Biochemist: The target is an Arc-like DNA binding domain-containing protein from Ktedonobacterales.

Target sequence: MPEEQSVQLNVWIPKDLKEYLAEKAKQNNKSGMNSVVAELIRQERAREQGEIIEQQSLPVLQEIVRKEVRQALAEQRKDLRDDREEAMEALRKHLNKGFNRIAALSVHIIRNAGIGRRLTYTLLAKAYDAEFATSAFEDAKAKVHRELMSKMKEDDE

Starting minibinder: SDWQEEAEEAFDEVVIALFDLIMGYDDDDDDGDIEKLQDNKQKAVDRFLKKIGNLTKDQYDEYIDSL

Predicted structure:
């Protein structure tokens, strides 16, 4: 894999958040806060992708699949004239590989969102109590569910 | 046209089957359900490819443009 280039990021953040980053860096032994921040940003990007799929479910997946299928069909356009059965088998392999990649990425995003959700629950339960954390979580789940159902209905219209 | 509607229906079935498979991976259900969902996804892909394989060259190009 090619090595990624690092750049400097200068920000002002609340003191308690900086202390949190410092504690996380100690838990990861010798890693500095830079590594912790980079990992948190990577996790948040993964969470956002999973949240998009859950909140905009079929329309977002449909567009991703549409792009993959269009690309696969265009790749096989020339070969269809020469050997249709060979072209269709190549297309099948292309789509299966692409769909496996889409599924794996989606599952990874969903699982990371689930980890974040459980950590957030633990934080709320510790900061307040378990009854508060449970109530807040159930309310959030209900709101996300309604948003997903409303989006699916709009796309059907 | 009938061929275009059939291709789009088969495409939609692929999307739905893939969505069901993805949601199945997130579920705590046993691996038997995952295998069934994978089978359903593969059947949807194969049906879609059968529709695509029956298209003429002009229909194939037109379908790509519609995606």
């Amino acid at each position: 894999m090619p090595e990624e280039q690092s750049v400097q990021l200068n920000v002002w953040i609340p003191k308690d958040l900086k202390e949190y980053l410092a504690e996380k860096a100690k838990q990861n032994n010798k890693s500095g806060m830079n590594s912790v921040v980079a990992e948190l940003i990577r996790q948040e990007r993964a969470r956002e992708q999973g949240e998009i799929i859950e909140q905009q479910s079929l329309p977002v997946l449909q567009e991703i699949v549409r792009k993959e299928v269009r690309q696969a069909l265009a790749e096989q356009r020339k070969d269809l004239r020469d050997d249709r059965e060979e072209a269709m088998e190549a297309l099948r392999k292309h789509l299966n590989k692409g769909f496996n990649r889409i599924a794996a990425l989606s599952v990874h995003i969903i699982r990371n969102a689930g980890i974040g959700r459980r950590l957030t629950y633990t934080l709320l339960a510790k900061a307040y109590d378990a009854e508060f954390a449970t109530s807040a979580f159930e309310d959030a789940k209900a709101k996300v569910h309604r948003e997903l159902m409303s989006k699916m209905k709009e796309d059907d219209e | 046209s009938d061929w275009q509607e059939e291709a789009e229906e088969a495409f939609d079935e692929v999307v739905i089957a893939l969505f069901d498979l993805i949601m199945g991976y997130d579920d705590d259900d046993d691996d038997g359900d995952i295998e069934k969902l994978q089978d359903n996804k593969q059947k949807a892909v194969d049906r879609f490819l059968k529709k695509i394989g029956n298209l003429t060259k002009d229909q194939y190009d037109e379908y790509i443009d519609s995606l």

Structural biologist: Every structure, and every gain or loss in binding, is computed rather than measured.

Biochemist: Would a candidate with Leu49His and Ile64Val bind better or worse than the starting design?

Structural biologist: Worse, by prediction. In the binder's second helix, His49 hydrogen-bonds to the backbone of target Met88 but loses leucine's contact with target Leu95. Binder Val64 keeps target Leu73 and adds Ala74 and Arg77. Elsewhere, binder Leu18 leaves target Phe99, so lost hydrophobic packing may outweigh the gains here.

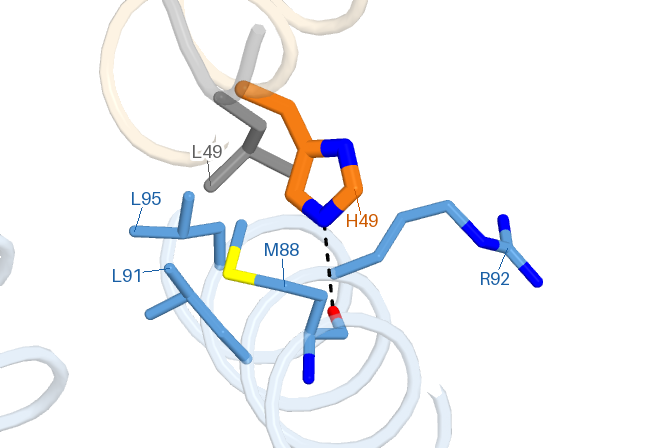
Leu49His, with the old side chain gray, the new one orange, and target Met88, Leu91, Arg92 and Leu95 blue. Only one of the repeated predictions is pictured each time, with dashes for its possible hydrogen bonds; the text follows the consensus of the predictions, so the two can differ.

Biochemist: True or false: Leu18His, Ile22Val, Lys41Glu and Tyr63Leu would boost affinity.

Structural biologist: False; predicted affinity falls sharply, and no reliable complex emerges. Binder Leu18 normally meets target Phe99, while binder Ile22 lies against target Leu61, Ala103 and Ser106. More polar or shorter side chains may cover that largely hydrophobic surface poorly.

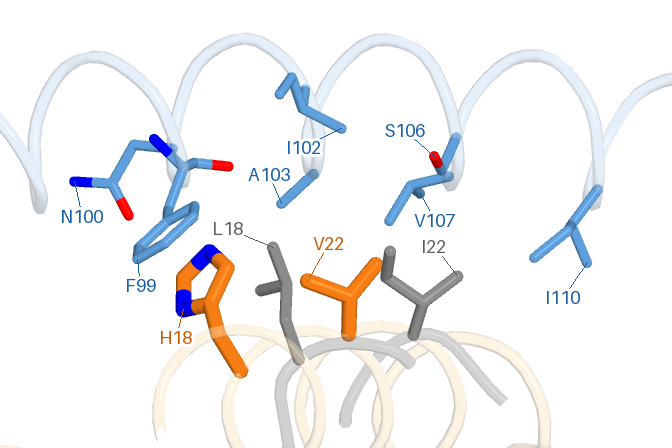
Ile22Val and Leu18His with target Phe99, Ala103 and Ser106.

Biochemist: Is binding better after Gln42Lys and Lys57Trp, or not?

Structural biologist: It's predicted to be worse. Binder Trp57 reaches target Leu80, but binder Lys42 gives up glutamine's hydrogen bond to target Asn96. Binder Lys41 now bonds to target Asn96 and Asn100, apparently without making up the difference.

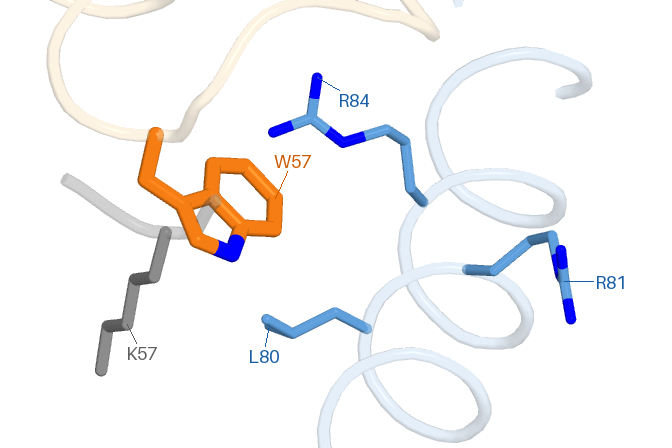
Lys57Trp with target Leu80, Arg81 and Arg84.

Biochemist: With Phe11Tyr, Phe19Ile, Ile52Lys and Gly53Lys, would the binder hold on more firmly?

Structural biologist: No, far less firmly in the prediction, with its placement uncertain. Binder Ile52 ordinarily touches target Met88, and binder Gly53 bonds through its backbone to target Arg84. Lysines may suit neither that greasy contact nor the nearby positive charge, though the other substitutions could contribute.

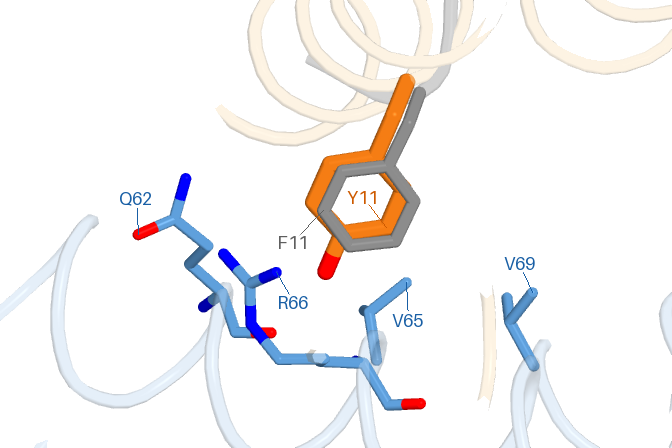
Phe11Tyr, overlaid on the earlier pose, with target Gln62, Val65, Arg66 and Val69.

Biochemist: Do Leu18Trp and Asp61Glu strengthen the hold?

Structural biologist: No, modelled binding gets much weaker, without a trustworthy structure. Tryptophan may be too bulky where binder Leu18 meets target Phe99, while glutamate lengthens the side chain that forms a salt bridge with target Arg77. Their effects can't be separated.

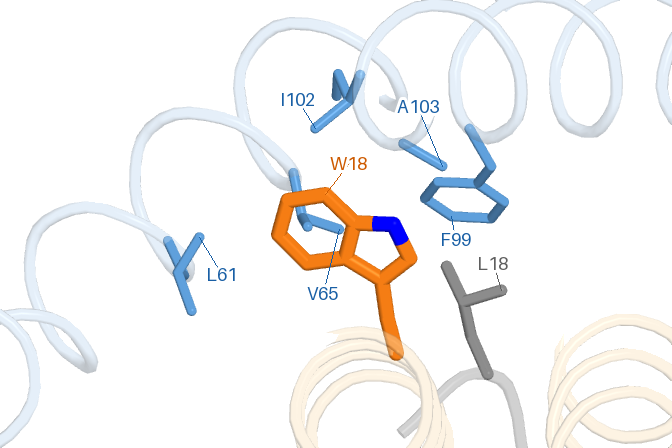
Leu18Trp with target Leu61, Val65, Phe99 and Ile102.

Biochemist: Would a candidate carrying Tyr25Met, Asn54Glu, Ile64Val and Leu67Phe bind the target better or worse than the starting design?

Structural biologist: Better, as computed, so this becomes the current lead. Binder Met25 keeps target Val107, adds Ala103, and bonds through its backbone to target Arg111. Binder Phe67 retains leucine's contacts and adds a backbone bond to target Arg70. Binder Val64 again reaches target Ala74 and Arg77, while binder Glu54 only grazes the target. Salt bridges also form from binder Asp26, Glu8 and Asp65 to target Arg111, Arg66 and Arg77, respectively. Broader packing and charge pairing plausibly share the credit.

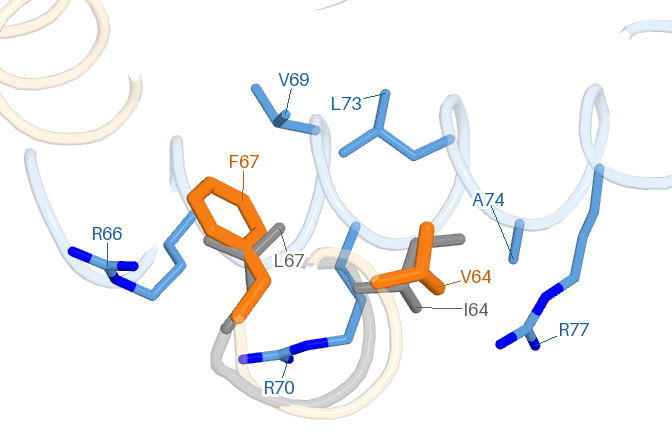
Leu67Phe and Ile64Val with target Val69, Arg70, Leu73 and Arg77.

Biochemist: True or false: adding Phe11Leu, Val15Met, Met23Lys and Ile52Arg would raise affinity.

Structural biologist: False; expected affinity drops far below the current lead's, with no dependable binding arrangement. Methionine might crowd binder Val15's place against target Leu61, Gln62 and Val65, and arginine brings charge beside target Met88.

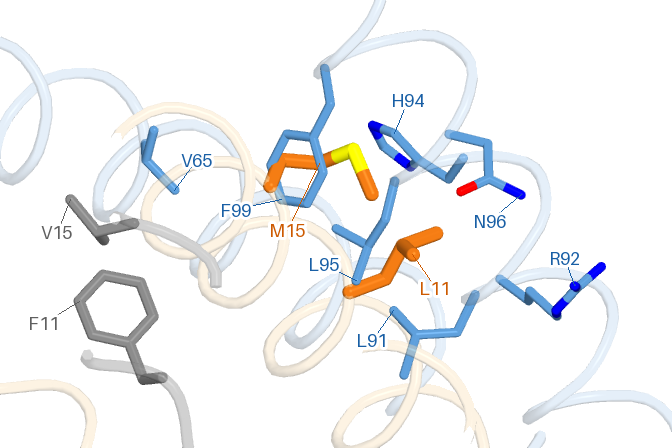
Val15Met and Phe11Leu, overlaid on the earlier pose, with target Val65, Leu95 and Phe99.

Biochemist: Is binding better after Tyr60Trp and Asp61Glu?

Structural biologist: No, it's predicted to be far worse. In the binder's third helix, Tyr60 hydrogen-bonds to the backbone of target Leu73. Tryptophan loses that bond and trades target Arg77 for Met88 and Leu91. Binder Glu61 keeps the salt bridge to target Arg77 but loses a backbone bond. The new packing seems a poor exchange for those hydrogen bonds.

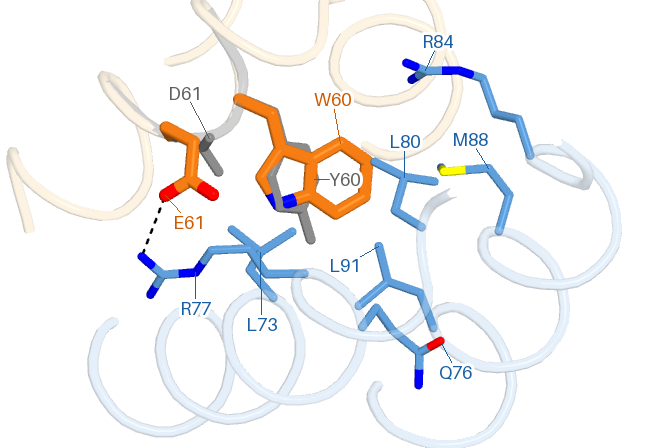
Tyr60Trp and Asp61Glu, with the old binder overlaid on the new pose, beside target Leu73, Arg77, Leu80 and Met88.

Biochemist: Given Val14Tyr, Ile22Val, Met25Gln and Phe67Glu, would the grip be firmer?

Structural biologist: No, the computed grip is much looser, and the new contacts are uncertain. All four replace hydrophobic side chains that touch the target. Tyrosine may crowd target Phe99, and glutamate probably covers target Val69 poorly.

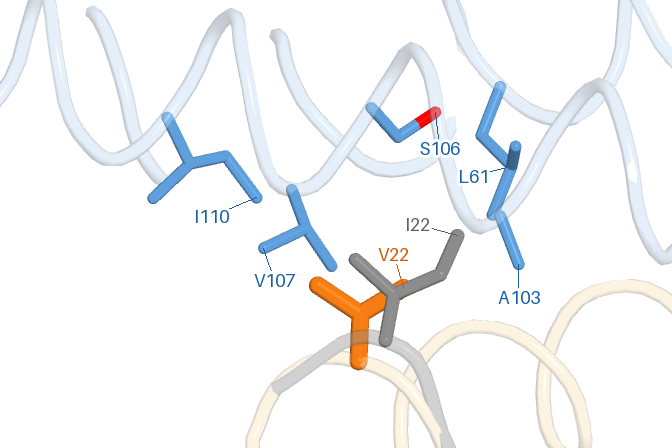
Ile22Val, overlaid on the earlier pose, with target Leu61, Ala103 and Ser106.

Biochemist: Do Leu18Trp, Lys57Leu, Asp61Glu and Asp65Glu strengthen binding?

Structural biologist: No, predicted binding weakens greatly, leaving no credible complex. Removing binder Lys57 should ease repulsion from target Arg77 and Arg81, but this candidate also repeats the Leu18Trp and Asp61Glu pair, which may overwhelm any benefit.

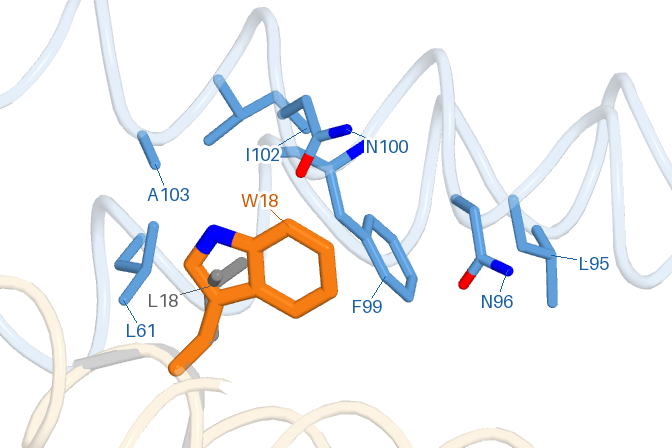
Leu18Trp, overlaid on the earlier pose, with target Leu61, Phe99 and Ile102.

Biochemist: Would a candidate with Phe11Leu, Phe19His, Lys43Ala and Leu49His bind better or worse than the current lead?

Structural biologist: Better, by prediction, and all four carry forward. Binder His19 preserves phenylalanine's packing against target Leu58 and Leu61, and its polar ring adds a hydrogen bond to target Ser57. Binder Leu18 also gains target Leu61. These gains may offset binder Leu11 now only brushing the target. Binder Ala43 makes no lasting contact. Binder His49 again swaps target Leu95 for a bond to the Met88 backbone; since it appears in a losing candidate too, its own value is unclear.

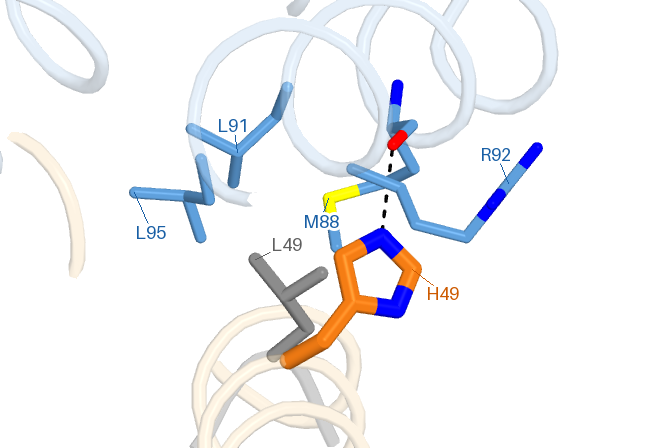
Leu49His with target Met88, Leu91, Arg92 and Leu95.

Biochemist: True or false: His19Trp, Ile22Tyr, Ile52Phe and Tyr60Val would boost affinity.

Structural biologist: False; computed affinity plunges, and the binder can't be placed reliably. Three interface side chains grow, possibly beyond the room available, while valine can't reproduce binder Tyr60's hydrogen bond to target Leu73.

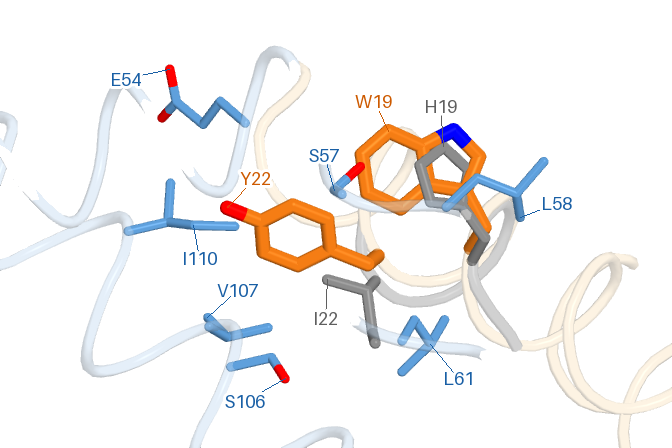
Ile22Tyr and His19Trp, overlaid on the earlier pose, with target Ser57, Leu58, Leu61 and Ser106.

Biochemist: Is binding better after Ala7Met and Asp26Ala, or not?

Structural biologist: It's worse in the prediction. Binder position 7 has no stable target contact either way, and binder Ala26 still touches target Ile110. Binder Asp61 loses its packing against target Arg77. Removing a negative charge near target Arg111 might matter, but the contacts don't clearly explain the decline.

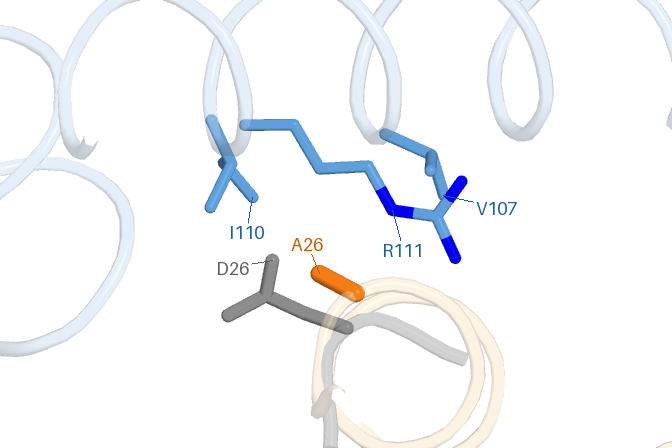
Asp26Ala with target Val107, Ile110 and Arg111.

Biochemist: With Val14Leu, Asp26Glu, Lys41Tyr and Tyr60Phe, would the binder hold more firmly?

Structural biologist: No, far less firmly as modelled, with no convincing arrangement. Phenylalanine lacks the hydroxyl for bonding to target Leu73, and binder Lys41's bond to target Asn100 may go too. Neither can be singled out.

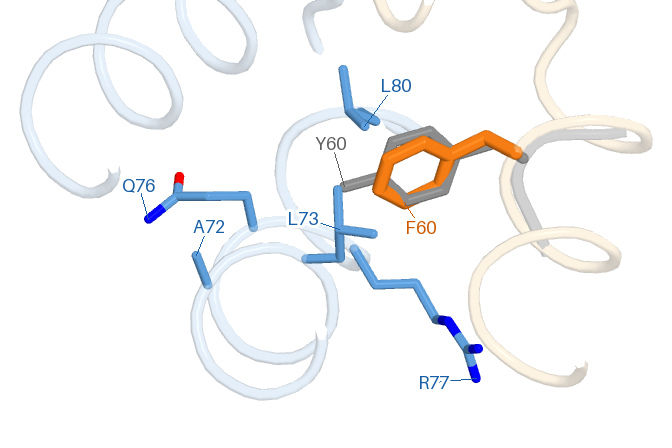
Tyr60Phe with target Leu73, Gln76, Arg77 and Leu80.

Biochemist: Do Leu18Met and Phe48Tyr strengthen the hold?

Structural biologist: No, it's expected to be much weaker. Binder Met18 keeps target Phe99 but exchanges Leu61 for Val65 and Ile102. Binder Tyr48 retains target Val69 and Leu95. Those contacts hardly explain so large a drop, though burying a hydroxyl among hydrophobic residues could be costly.

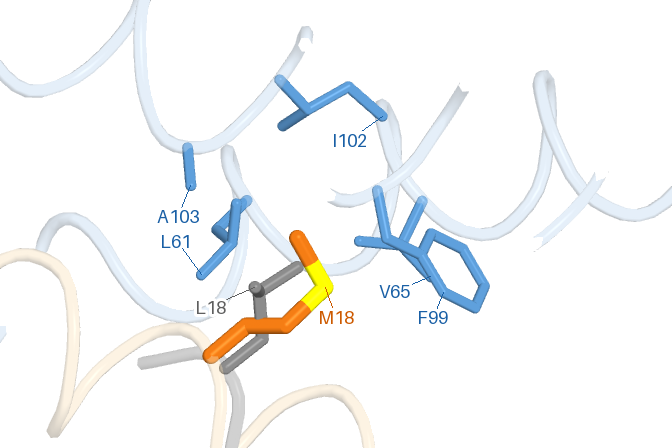
Leu18Met with target Leu61, Val65, Phe99 and Ile102.

Biochemist: Would a candidate with Val45Thr and Lys57Pro bind the target better or worse than the current lead?

Structural biologist: Better, by prediction, and both are kept. Binder Thr45, shaped much like valine, still meets target Phe99. Binder Pro57 rests against target Arg81, where lysine puts like charges close together, and binder Asp58 and Asp61 gain salt bridges to that arginine. Replacing repulsion with attraction is a plausible cause, although neither substitution is tested alone.

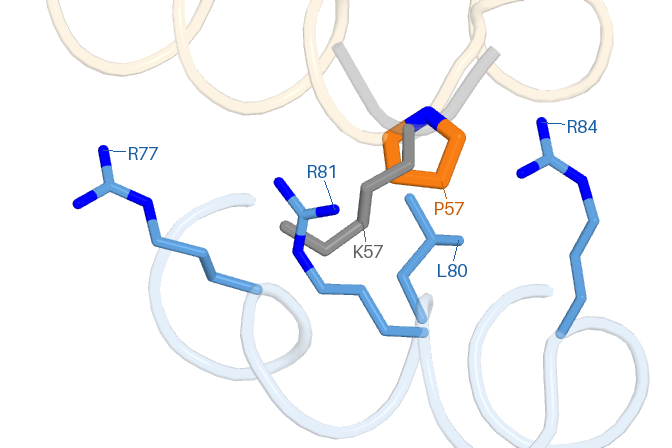
Lys57Pro with target Arg77, Leu80, Arg81 and Arg84.

Biochemist: Which candidate is best overall?

Structural biologist: That one, with a confidently modelled interface and far better predicted binding than the start. It carries Phe11Leu, Phe19His, Tyr25Met, Lys43Ala, Val45Thr, Leu49His, Asn54Glu, Lys57Pro, Ile64Val and Leu67Phe.

Final sequence: SDWQEEAEEALDEVVIALHDLIMGMDDDDDDGDIEKLQDNKQAATDRFHKKIGELTPDQYDEYVDSF

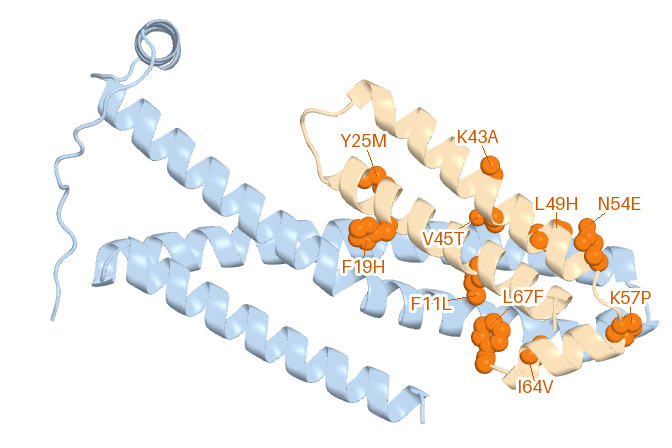
The final complex, target pale blue and binder pale orange, with side chains that differ from the start as orange spheres.

Biochemist: So what does this target want from a binder?

Structural biologist: The predictions favor closely fitted hydrophobic side chains: binder Val14, Val15, Leu18 and Ile22 around target Leu61 and Phe99, and binder Phe48, Ile52, Val64 and Phe67 across target Val69, Leu73 and Met88. They favor rings that both pack and hydrogen-bond, as at binder His19 and Tyr60, and polar partners for target Asn96 and Asn100. The target's arginines suit acidic partners, supplied by binder Glu8, Asp26, Asp58, Asp61 and Asp65, with an uncharged residue at binder position 57.

They disfavor replacing binder Leu18, Ile22 or Tyr60, or putting positive charge at binder position 52. Because substitutions always come in groups, those cautions rest on recurring patterns rather than isolated effects.